The starting design is an 87-residue helical minibinder that lays its first two helices against a winged helix-turn-helix transcriptional regulator from Natrinema zhouii.

Target sequence: MPEQLPKAVADETPAVRLVYKTLEADGPHTQTELADATALTPRTVRDATATLENADLISSYNHPSDQRCTVYFSREMCDSSR

Starting design: SPEEEREIEEALRFISRVIKNSRRLLKSRSKRKWKATARLLIHMREVAEYSAELAERLGRPQAFDLRSDHADMSELIRLAERKIAAQ

Structure prediction before any mutation:
Amino acid sequence: MPEQLPKAVADETPAVRLVYKTLEADGPHTQTELADATALTPRTVRDATATLENADLISSYNHPSDQRCTVYFSREMCDSSR
Amino acid sequence: SPEEEREIEEALRFISRVIKNSRRLLKSRSKRKWKATARLLIHMREVAEYSAELAERLGRPQAFDLRSDHADMSELIRLAERKIAAQ
Repeated sequence: MPEQLPKAVADETPAVRLVYKTLEADGPHTQTELADATALTPRTVRDATATLENADLISSYNHPSDQRCTVYFSREMCDSSR
Repeated sequence: SPEEEREIEEALRFISRVIKNSRRLLKSRSKRKWKATARLLIHMREVAEYSAELAERLGRPQAFDLRSDHADMSELIRLAERKIAAQ
């Protein structure tokens, strides 16, 4: 039976899947907010967001005054209008 | 610097997309989308303020647009919060 998650996420680690679901369900988070919400370490969150960004499943925006404040969000939040 | 000018332009373009998408998402019937929209707007309003200050320091005309976008995002945040509270 097919997975309910997108195939790009379904075969990923539990940490990657948890971060994806958190952003989809609860909206944009910084790295610190994701670590708090998921109980993952900052390093695990950074690795998971990189995986998801590389797969084009989430996007981010670096805050220019503090790169540690990068906000991550599902693609729907910044869907490119045609 | 060229890097700072690119940062200002990227912020302006991204904020424009965020505002456009926020207006669409706030017309949906999804409280989840209203909450997510408000959260992103709060982050991006802070970016608009920083980028406007940078543009003003550099004498760049985008400062006016970024401050206008800051005000637009403030209104959209208030709208989102009203919709969330009313449900």

All structures here are predictions, and every change in binding is a computational model's assessment of a predicted interface, with nothing measured.

On binder helix 1, Glu7 rests on the target's Pro64, Phe14 on Tyr61 and Phe73, and Leu25 on Met77. On helix 2, Ala36, Leu40, His43, Met44, Val47 and Tyr50 run from the target's Met77, across strand residues Phe73, Val71 and Tyr61, to the loop holding His63 and Ser65. The binder's Arg32 and Arg39 form salt bridges with the target's Glu76 and Glu33, respectively. Each variant mutates the running best and is compared with it.

Variant 1 combines F14V and S51K. The binder's Phe14 packs against the target's Tyr61 and Phe73, while Ser51 on helix 2 has no lasting contact. The variant ranks far lower and has no reliable pose. A short, branched valine may fill the space poorly, but the lysine could also be responsible.

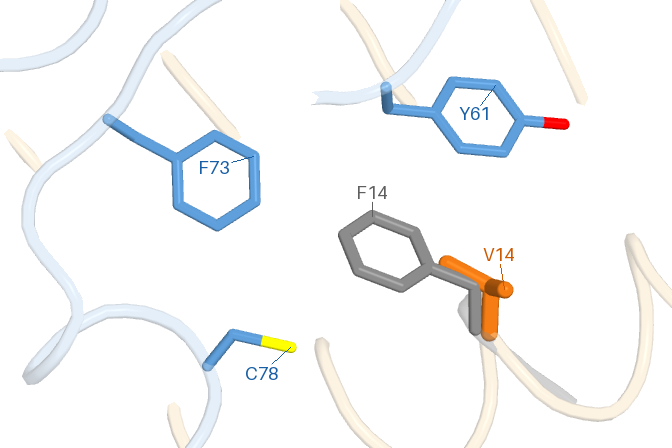
F14V beside the target's Tyr61, Phe73 and Cys78, with the old side chain gray, the new one orange and target residues blue. The close-ups each come from a single predicted structure, whose polar contacts are dashed; the text goes by what most predictions agree on, which may be fewer bonds.

Variant 2 carries H43S, replacing a helix 2 histidine that lies against the target's Val71. Predicted affinity is much lower, and the binder cannot be placed with confidence. Serine is probably too small to cover this part of the strand surface.

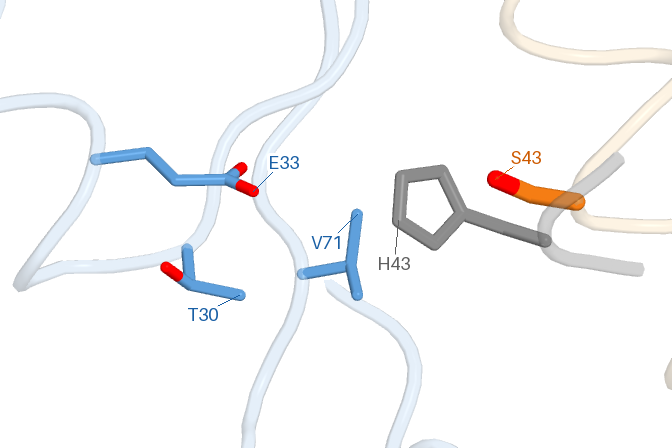
H43S with the target's Thr30, Glu33 and Val71.

Variant 3 pairs R17I with Y50W. Arg17 on helix 1 only grazes the target's Cys78, whereas Tyr50 sits on His63 and Ser65. This is a poorer predicted binder, with an uncertain pose. Tryptophan may be too bulky for the loop, or the branched isoleucine may suit the helix poorly.

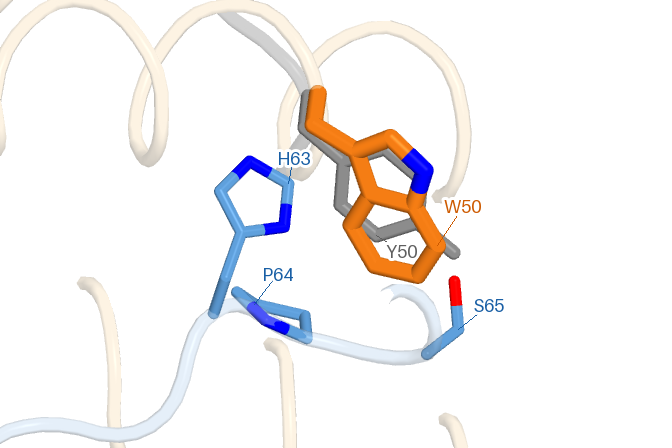
Y50W with the target's His63, Pro64 and Ser65.

Variant 4 introduces R17Q, R67K and R78E. Arg17 brushes the target's Cys78, and the binder's Arg67 and Arg78, on helix 3, make no persistent contact. The variant is inferior by the score. No dependable pose emerges, and the few original contacts do not explain the loss.

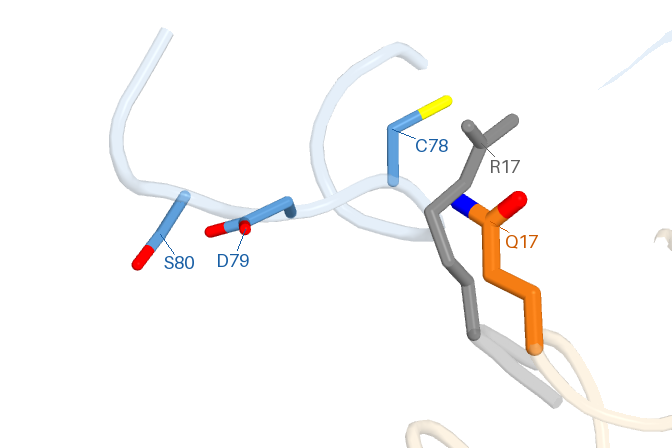
R17Q with the target's Cys78, Asp79 and Ser80.

In variant 5, H43Q replaces the histidine resting on the target's Val71. The design is predicted to bind more weakly, and its placement is unresolved. Glutamine is longer than serine, but neither has a ring, suggesting that a broad, flat side chain suits this position.

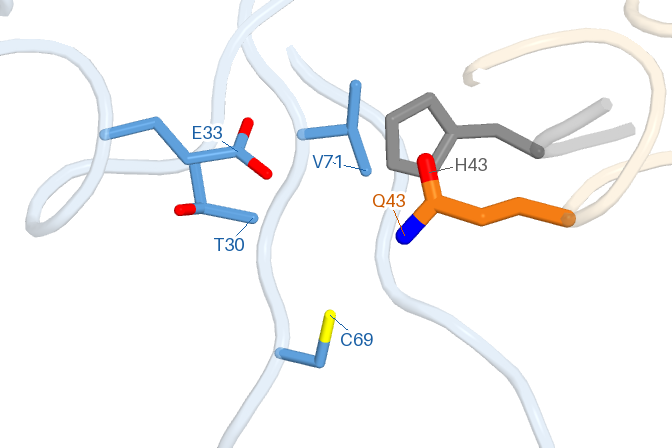
H43Q with the target's Thr30, Glu33, Cys69 and Val71.

Variant 6 combines R17T, R24K and R32E. On helix 1, Arg17 lightly touches the target's Cys78, and Arg24 skims Glu76 and Asp79. Arg32 forms a salt bridge with Glu76, hydrogen-bonds to the backbone of Glu24 and packs on Ala25. The variant ranks much lower and lacks a trustworthy pose. Placing a glutamate among acidic target residues is a plausible cause, though not an isolated one.

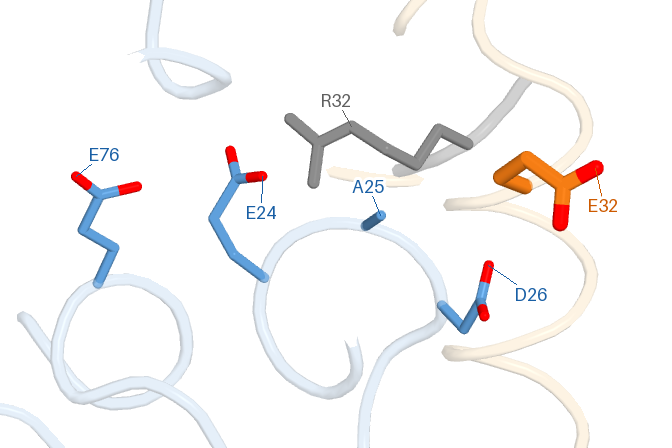
R32E with the target's Glu24, Ala25, Asp26 and Glu76.

Variant 7 carries E46D, shortening a helix 2 side chain that just reaches the target's His63. Predicted affinity is essentially unchanged, and the starting design remains the running best. Aspartate keeps both the charge and the faint contact, so the interface probably differs little.

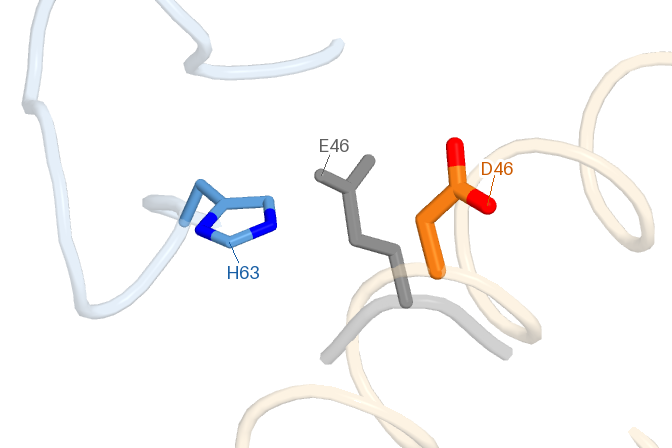
E46D with the target's His63.

Variant 8 joins F14L and Y50F. Phe14 lies against the target's Tyr61 and Phe73, and Tyr50 against His63 and Ser65. The result is a far poorer predicted binder with no settled pose. Both mutations are chemically conservative, and either the change of shape at position 14 or the missing hydroxyl at position 50 could matter.

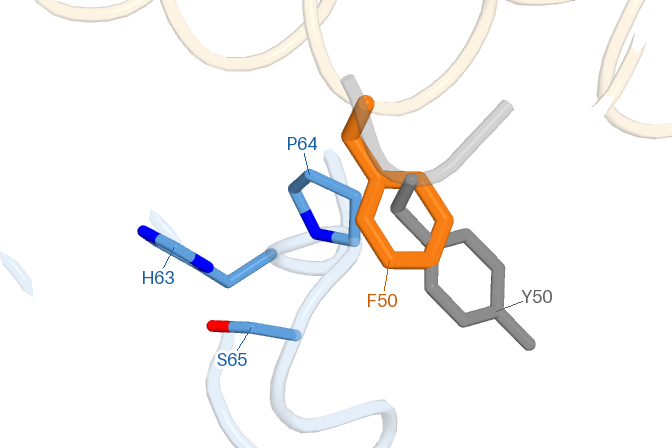
Y50F with the target's His63, Pro64 and Ser65.

Variant 9 combines E10K and H43W. Glu10 on helix 1 makes marginal contact with the target's Tyr61, and His43 rests on Val71. The variant is predicted to bind much more tightly and becomes the running best. Trp43 spans the target's Tyr61, His63, Cys69 and Val71, while Lys10 packs against Tyr61. Elsewhere, the binder's Asn21 gains Met77 and Cys78, Arg24 hydrogen-bonds to the Glu76 backbone, and Glu7 leaves Pro64. The large indole ring plausibly covers surface that smaller residues leave open, consistent with the serine and glutamine results, although Lys10 may share the credit.

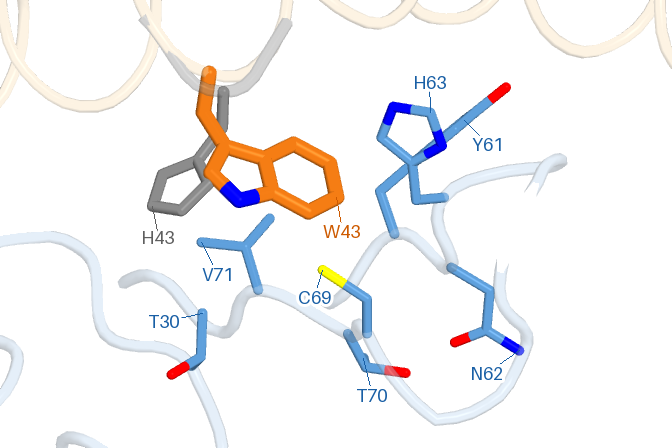
H43W with the target's Thr30, Tyr61, Asn62, His63, Cys69, Thr70 and Val71.

Variant 10 carries F14Q, replacing a ring that now touches the target's Tyr61, Phe73 and Cys78. It ranks higher, and the mutation is kept. Gln14 contacts only Tyr61, but the binder's Val18 and Leu40 also reach that tyrosine, and Glu7 returns to Pro64. Lys10 and Val47 lose Tyr61, and Arg24 loses its backbone hydrogen bond. With Trp43 present, a flexible polar side chain may let the helices settle more favorably. The earlier valine and leucine came with other mutations and without Trp43, so they do not establish a need for an aromatic ring.

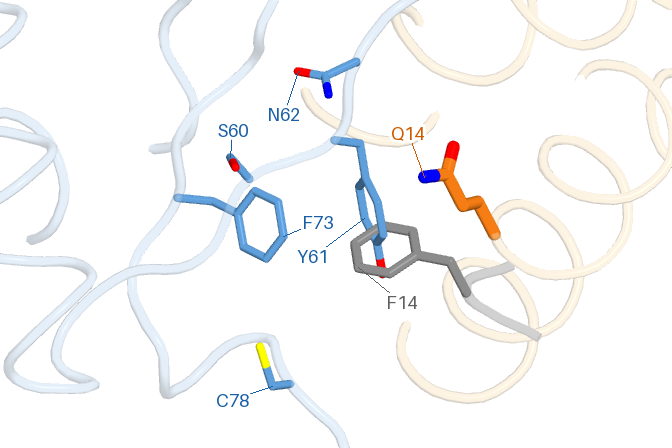
F14Q with the target's Ser60, Tyr61, Asn62, Phe73 and Cys78.

In variant 11, E7L alters the residue near the start of helix 1 that sits on the target's Pro64. Predicted affinity is higher, making this the running best. Leu7 keeps the same partner, and a hydrocarbon side chain probably matches the nonpolar proline ring better than a charged one does.

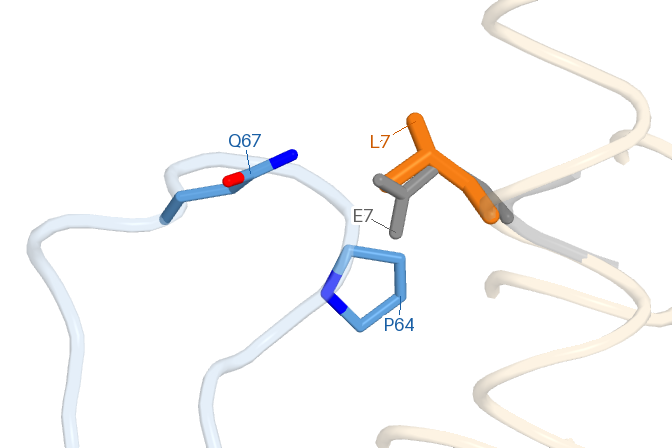
E7L with the target's Pro64 and Gln67.

Variant 12 introduces S51T at a serine that now grazes the target's Pro64. It ranks about level with the running best and is not retained. Threonine makes the same slight contact, so its extra methyl group apparently adds little.

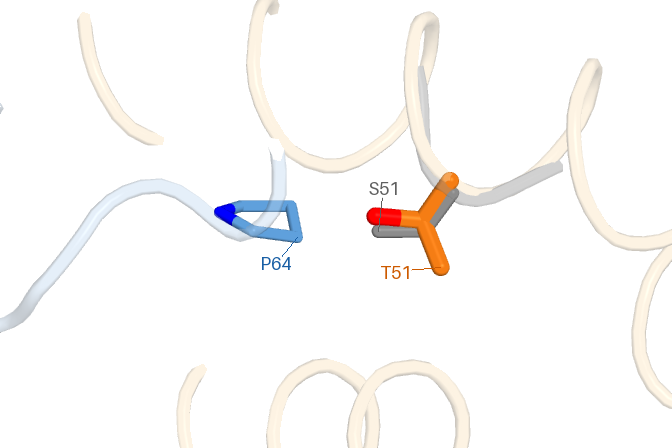
S51T with the target's Pro64.

Variant 13 combines R13E, R17L and L25I, all on helix 1. Arg13 has no stable contact, Arg17 brushes the target's Tyr61, and Leu25 packs against Met77. The variant is superior by the score, and all three mutations are carried forward. In a shifted pose, Leu17 rests on the target's Cys78 and Ser80, Ile25 touches Glu76 and Met77, and Glu13 stays clear. The binder's Lys10 gains Tyr61, Lys20 gains Arg82 and Asn21 gains Met77. Meanwhile, Val18 leaves Tyr61, Asn21 leaves Cys78, and Arg32 loses its hydrogen bond to the Glu24 backbone. Closer packing along the target's C-terminal segment may explain the gain, but no single mutation can be credited.

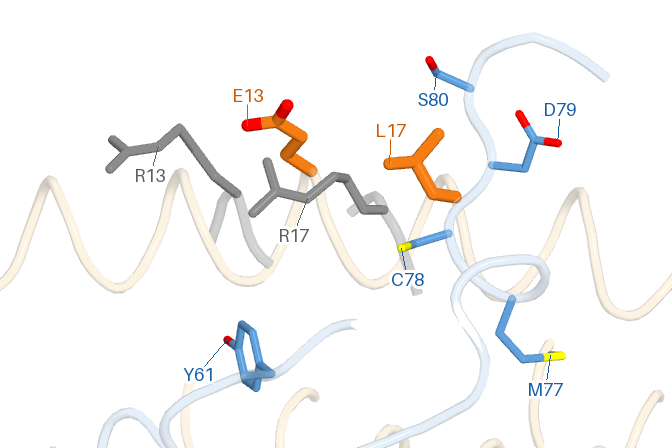
R17L and R13E with the target's Tyr61, Met77, Cys78, Asp79 and Ser80.

Variant 14 pairs S22T with V47F. Ser22 on helix 1 is in slight contact with the target's Met77, and Val47 nestles against Tyr61, His63 and Pro64. Predicted affinity is far lower, and no convincing pose is found. Phenylalanine may overfill the space that valine occupies, though the threonine's effect is unknown.

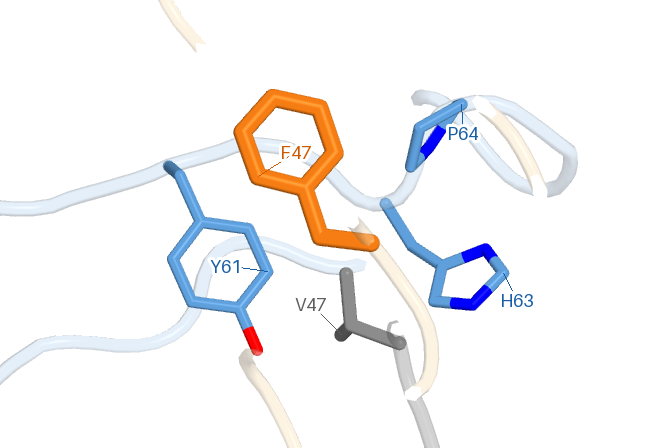
V47F with the target's Tyr61, His63 and Pro64.

Variant 15 introduces R24E, R32Q and R39F. The binder's Arg24 lies against the like-charged Arg82 of the target, Arg32 forms salt bridges with Glu3 and Glu24, and Arg39 packs on Asp26 and hydrogen-bonds to its backbone. This variant is a poorer predicted binder. The pose moves: the new Glu24 touches the target's Ser80, Gln32 touches Met77 and hydrogen-bonds to the backbone of Glu24 and Ala25, and Phe39 rests on Pro28. Among other changes, the binder's Lys10 trades Tyr61 for a hydrogen bond to Asn62, and Leu17 loses Cys78 and Ser80. The lost salt bridges and packing may outweigh any relief of repulsion near Arg82.

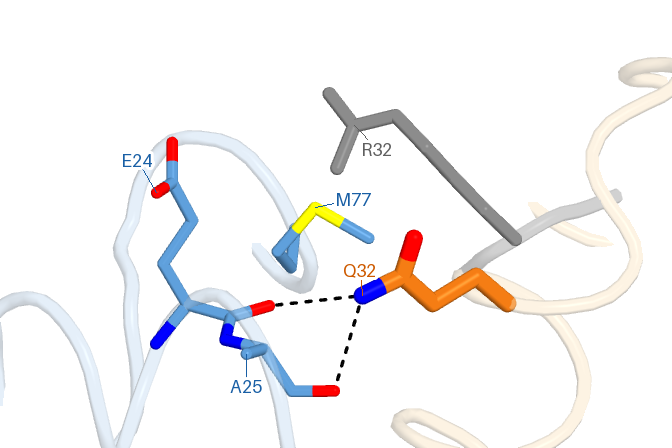
R32Q with the target's Glu24, Ala25 and Met77, showing the old binder superimposed on the new pose.

Variant 16 carries K33N on helix 2, where the lysine forms salt bridges with the target's Glu3 and Glu76. It is predicted to bind far more weakly. Asn33 holds no regular contact. The binder's Arg32 also loses its salt bridge with Glu24, Lys20 leaves Arg82 and Ala36 leaves Ala25, while Asn21 gains Cys78. A short, neutral side chain cannot form the lysine's charge pairs, which appear to anchor this end of the interface.

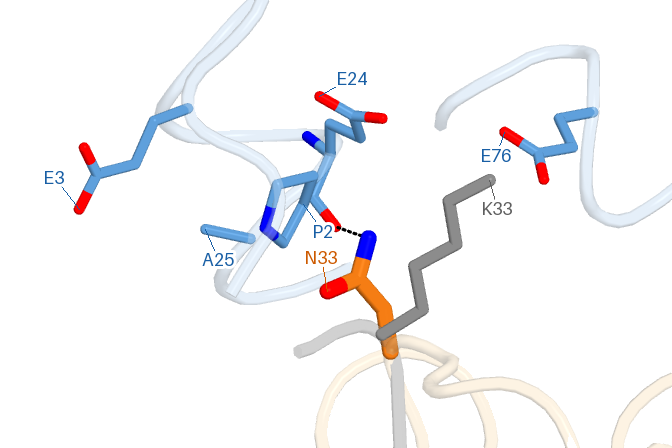
K33N with the target's Pro2, Glu3, Glu24, Ala25 and Glu76.

In variant 17, K35I replaces a helix 2 lysine that forms a salt bridge with the target's Asp26. The design ranks lower. Ile35 finds no consistent partner, and the binder's Ile25 and Ala36 lose Glu76 and Ala25, respectively. Asn21 exchanges its hydrogen bond to the Met77 backbone for contacts with Cys78 and Asp79, and Arg24 bonds to the Glu76 backbone. These gains apparently do not compensate for the missing charge pair.

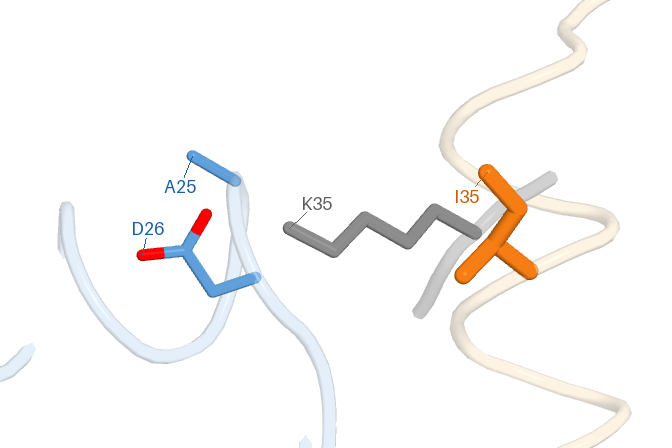
K35I with the target's Ala25 and Asp26.

Variant 18 combines L17M, R24T and S30N. Leu17 packs against the target's Cys78 and Ser80, Arg24 lies beside Arg82, and Ser30, in the loop between binder helices 1 and 2, hydrogen-bonds to Glu3. The variant is markedly inferior by the score, and its pose is uncertain. All three mutations alter residues in contact with the target, so the loss cannot be assigned to one.

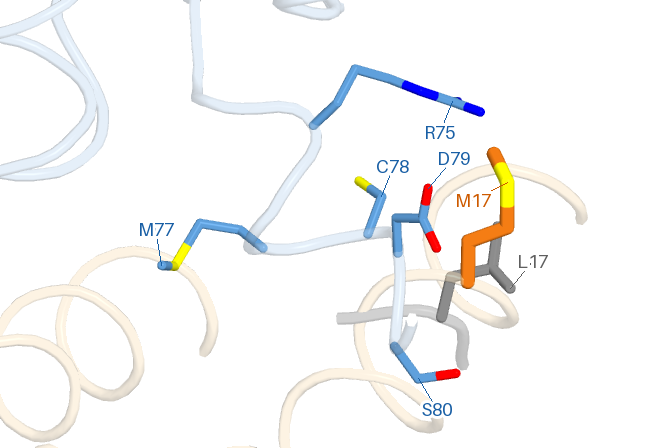
L17M with the target's Arg75, Met77, Cys78, Asp79 and Ser80.

The best design overall is variant 13, which carries E7L, E10K, R13E, F14Q, R17L, L25I and H43W. It ranks far higher than the starting design, and its interface is predicted with confidence.

Final design: SPEEERLIEKALEQISLVIKNSRRILKSRSKRKWKATARLLIWMREVAEYSAELAERLGRPQAFDLRSDHADMSELIRLAERKIAAQ

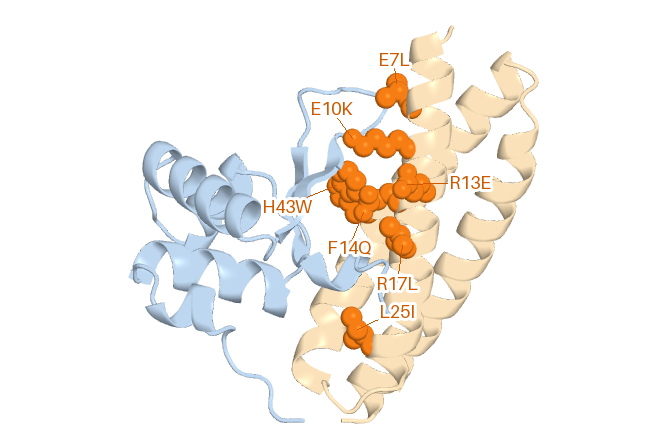
The final complex, with the target pale blue, the binder pale orange and side chains that differ from the start as orange spheres.

The predictions favor a binder that covers the target's Pro28, Tyr61, His63, Val71, Phe73 and Met77 with well-fitted, largely nonpolar side chains on helix 2. Binder position 43 appears to need a large ring: tryptophan features in the largest gain, whereas serine and glutamine each lower predicted affinity. Leu40, Met44, Val47 and Tyr50 complete this face. Variants that enlarge Val47 or replace Tyr50 rank lower, though always alongside other mutations.

On helix 1, the predictions favor leucine at position 7 against the target's Pro64 and, with Trp43 present, glutamine at position 14 beside Tyr61. Lys10, Leu17 and Ile25 add packing, but their support comes only from combined mutations. Hydrophobicity alone may not suffice at position 17, since variants with isoleucine or methionine there rank lower.

Opposite the target's acidic Glu3, Glu24, Asp26 and Glu76, the predictions favor long, positively charged side chains. The evidence is direct for the binder's Lys33 and Lys35, and suggestive for Arg32 and Arg39. The changes to avoid are removing these charges, placing a small or slender residue at position 43 and, less certainly, crowding the target's His63 and Pro64 with bulkier residues at positions 47 and 50.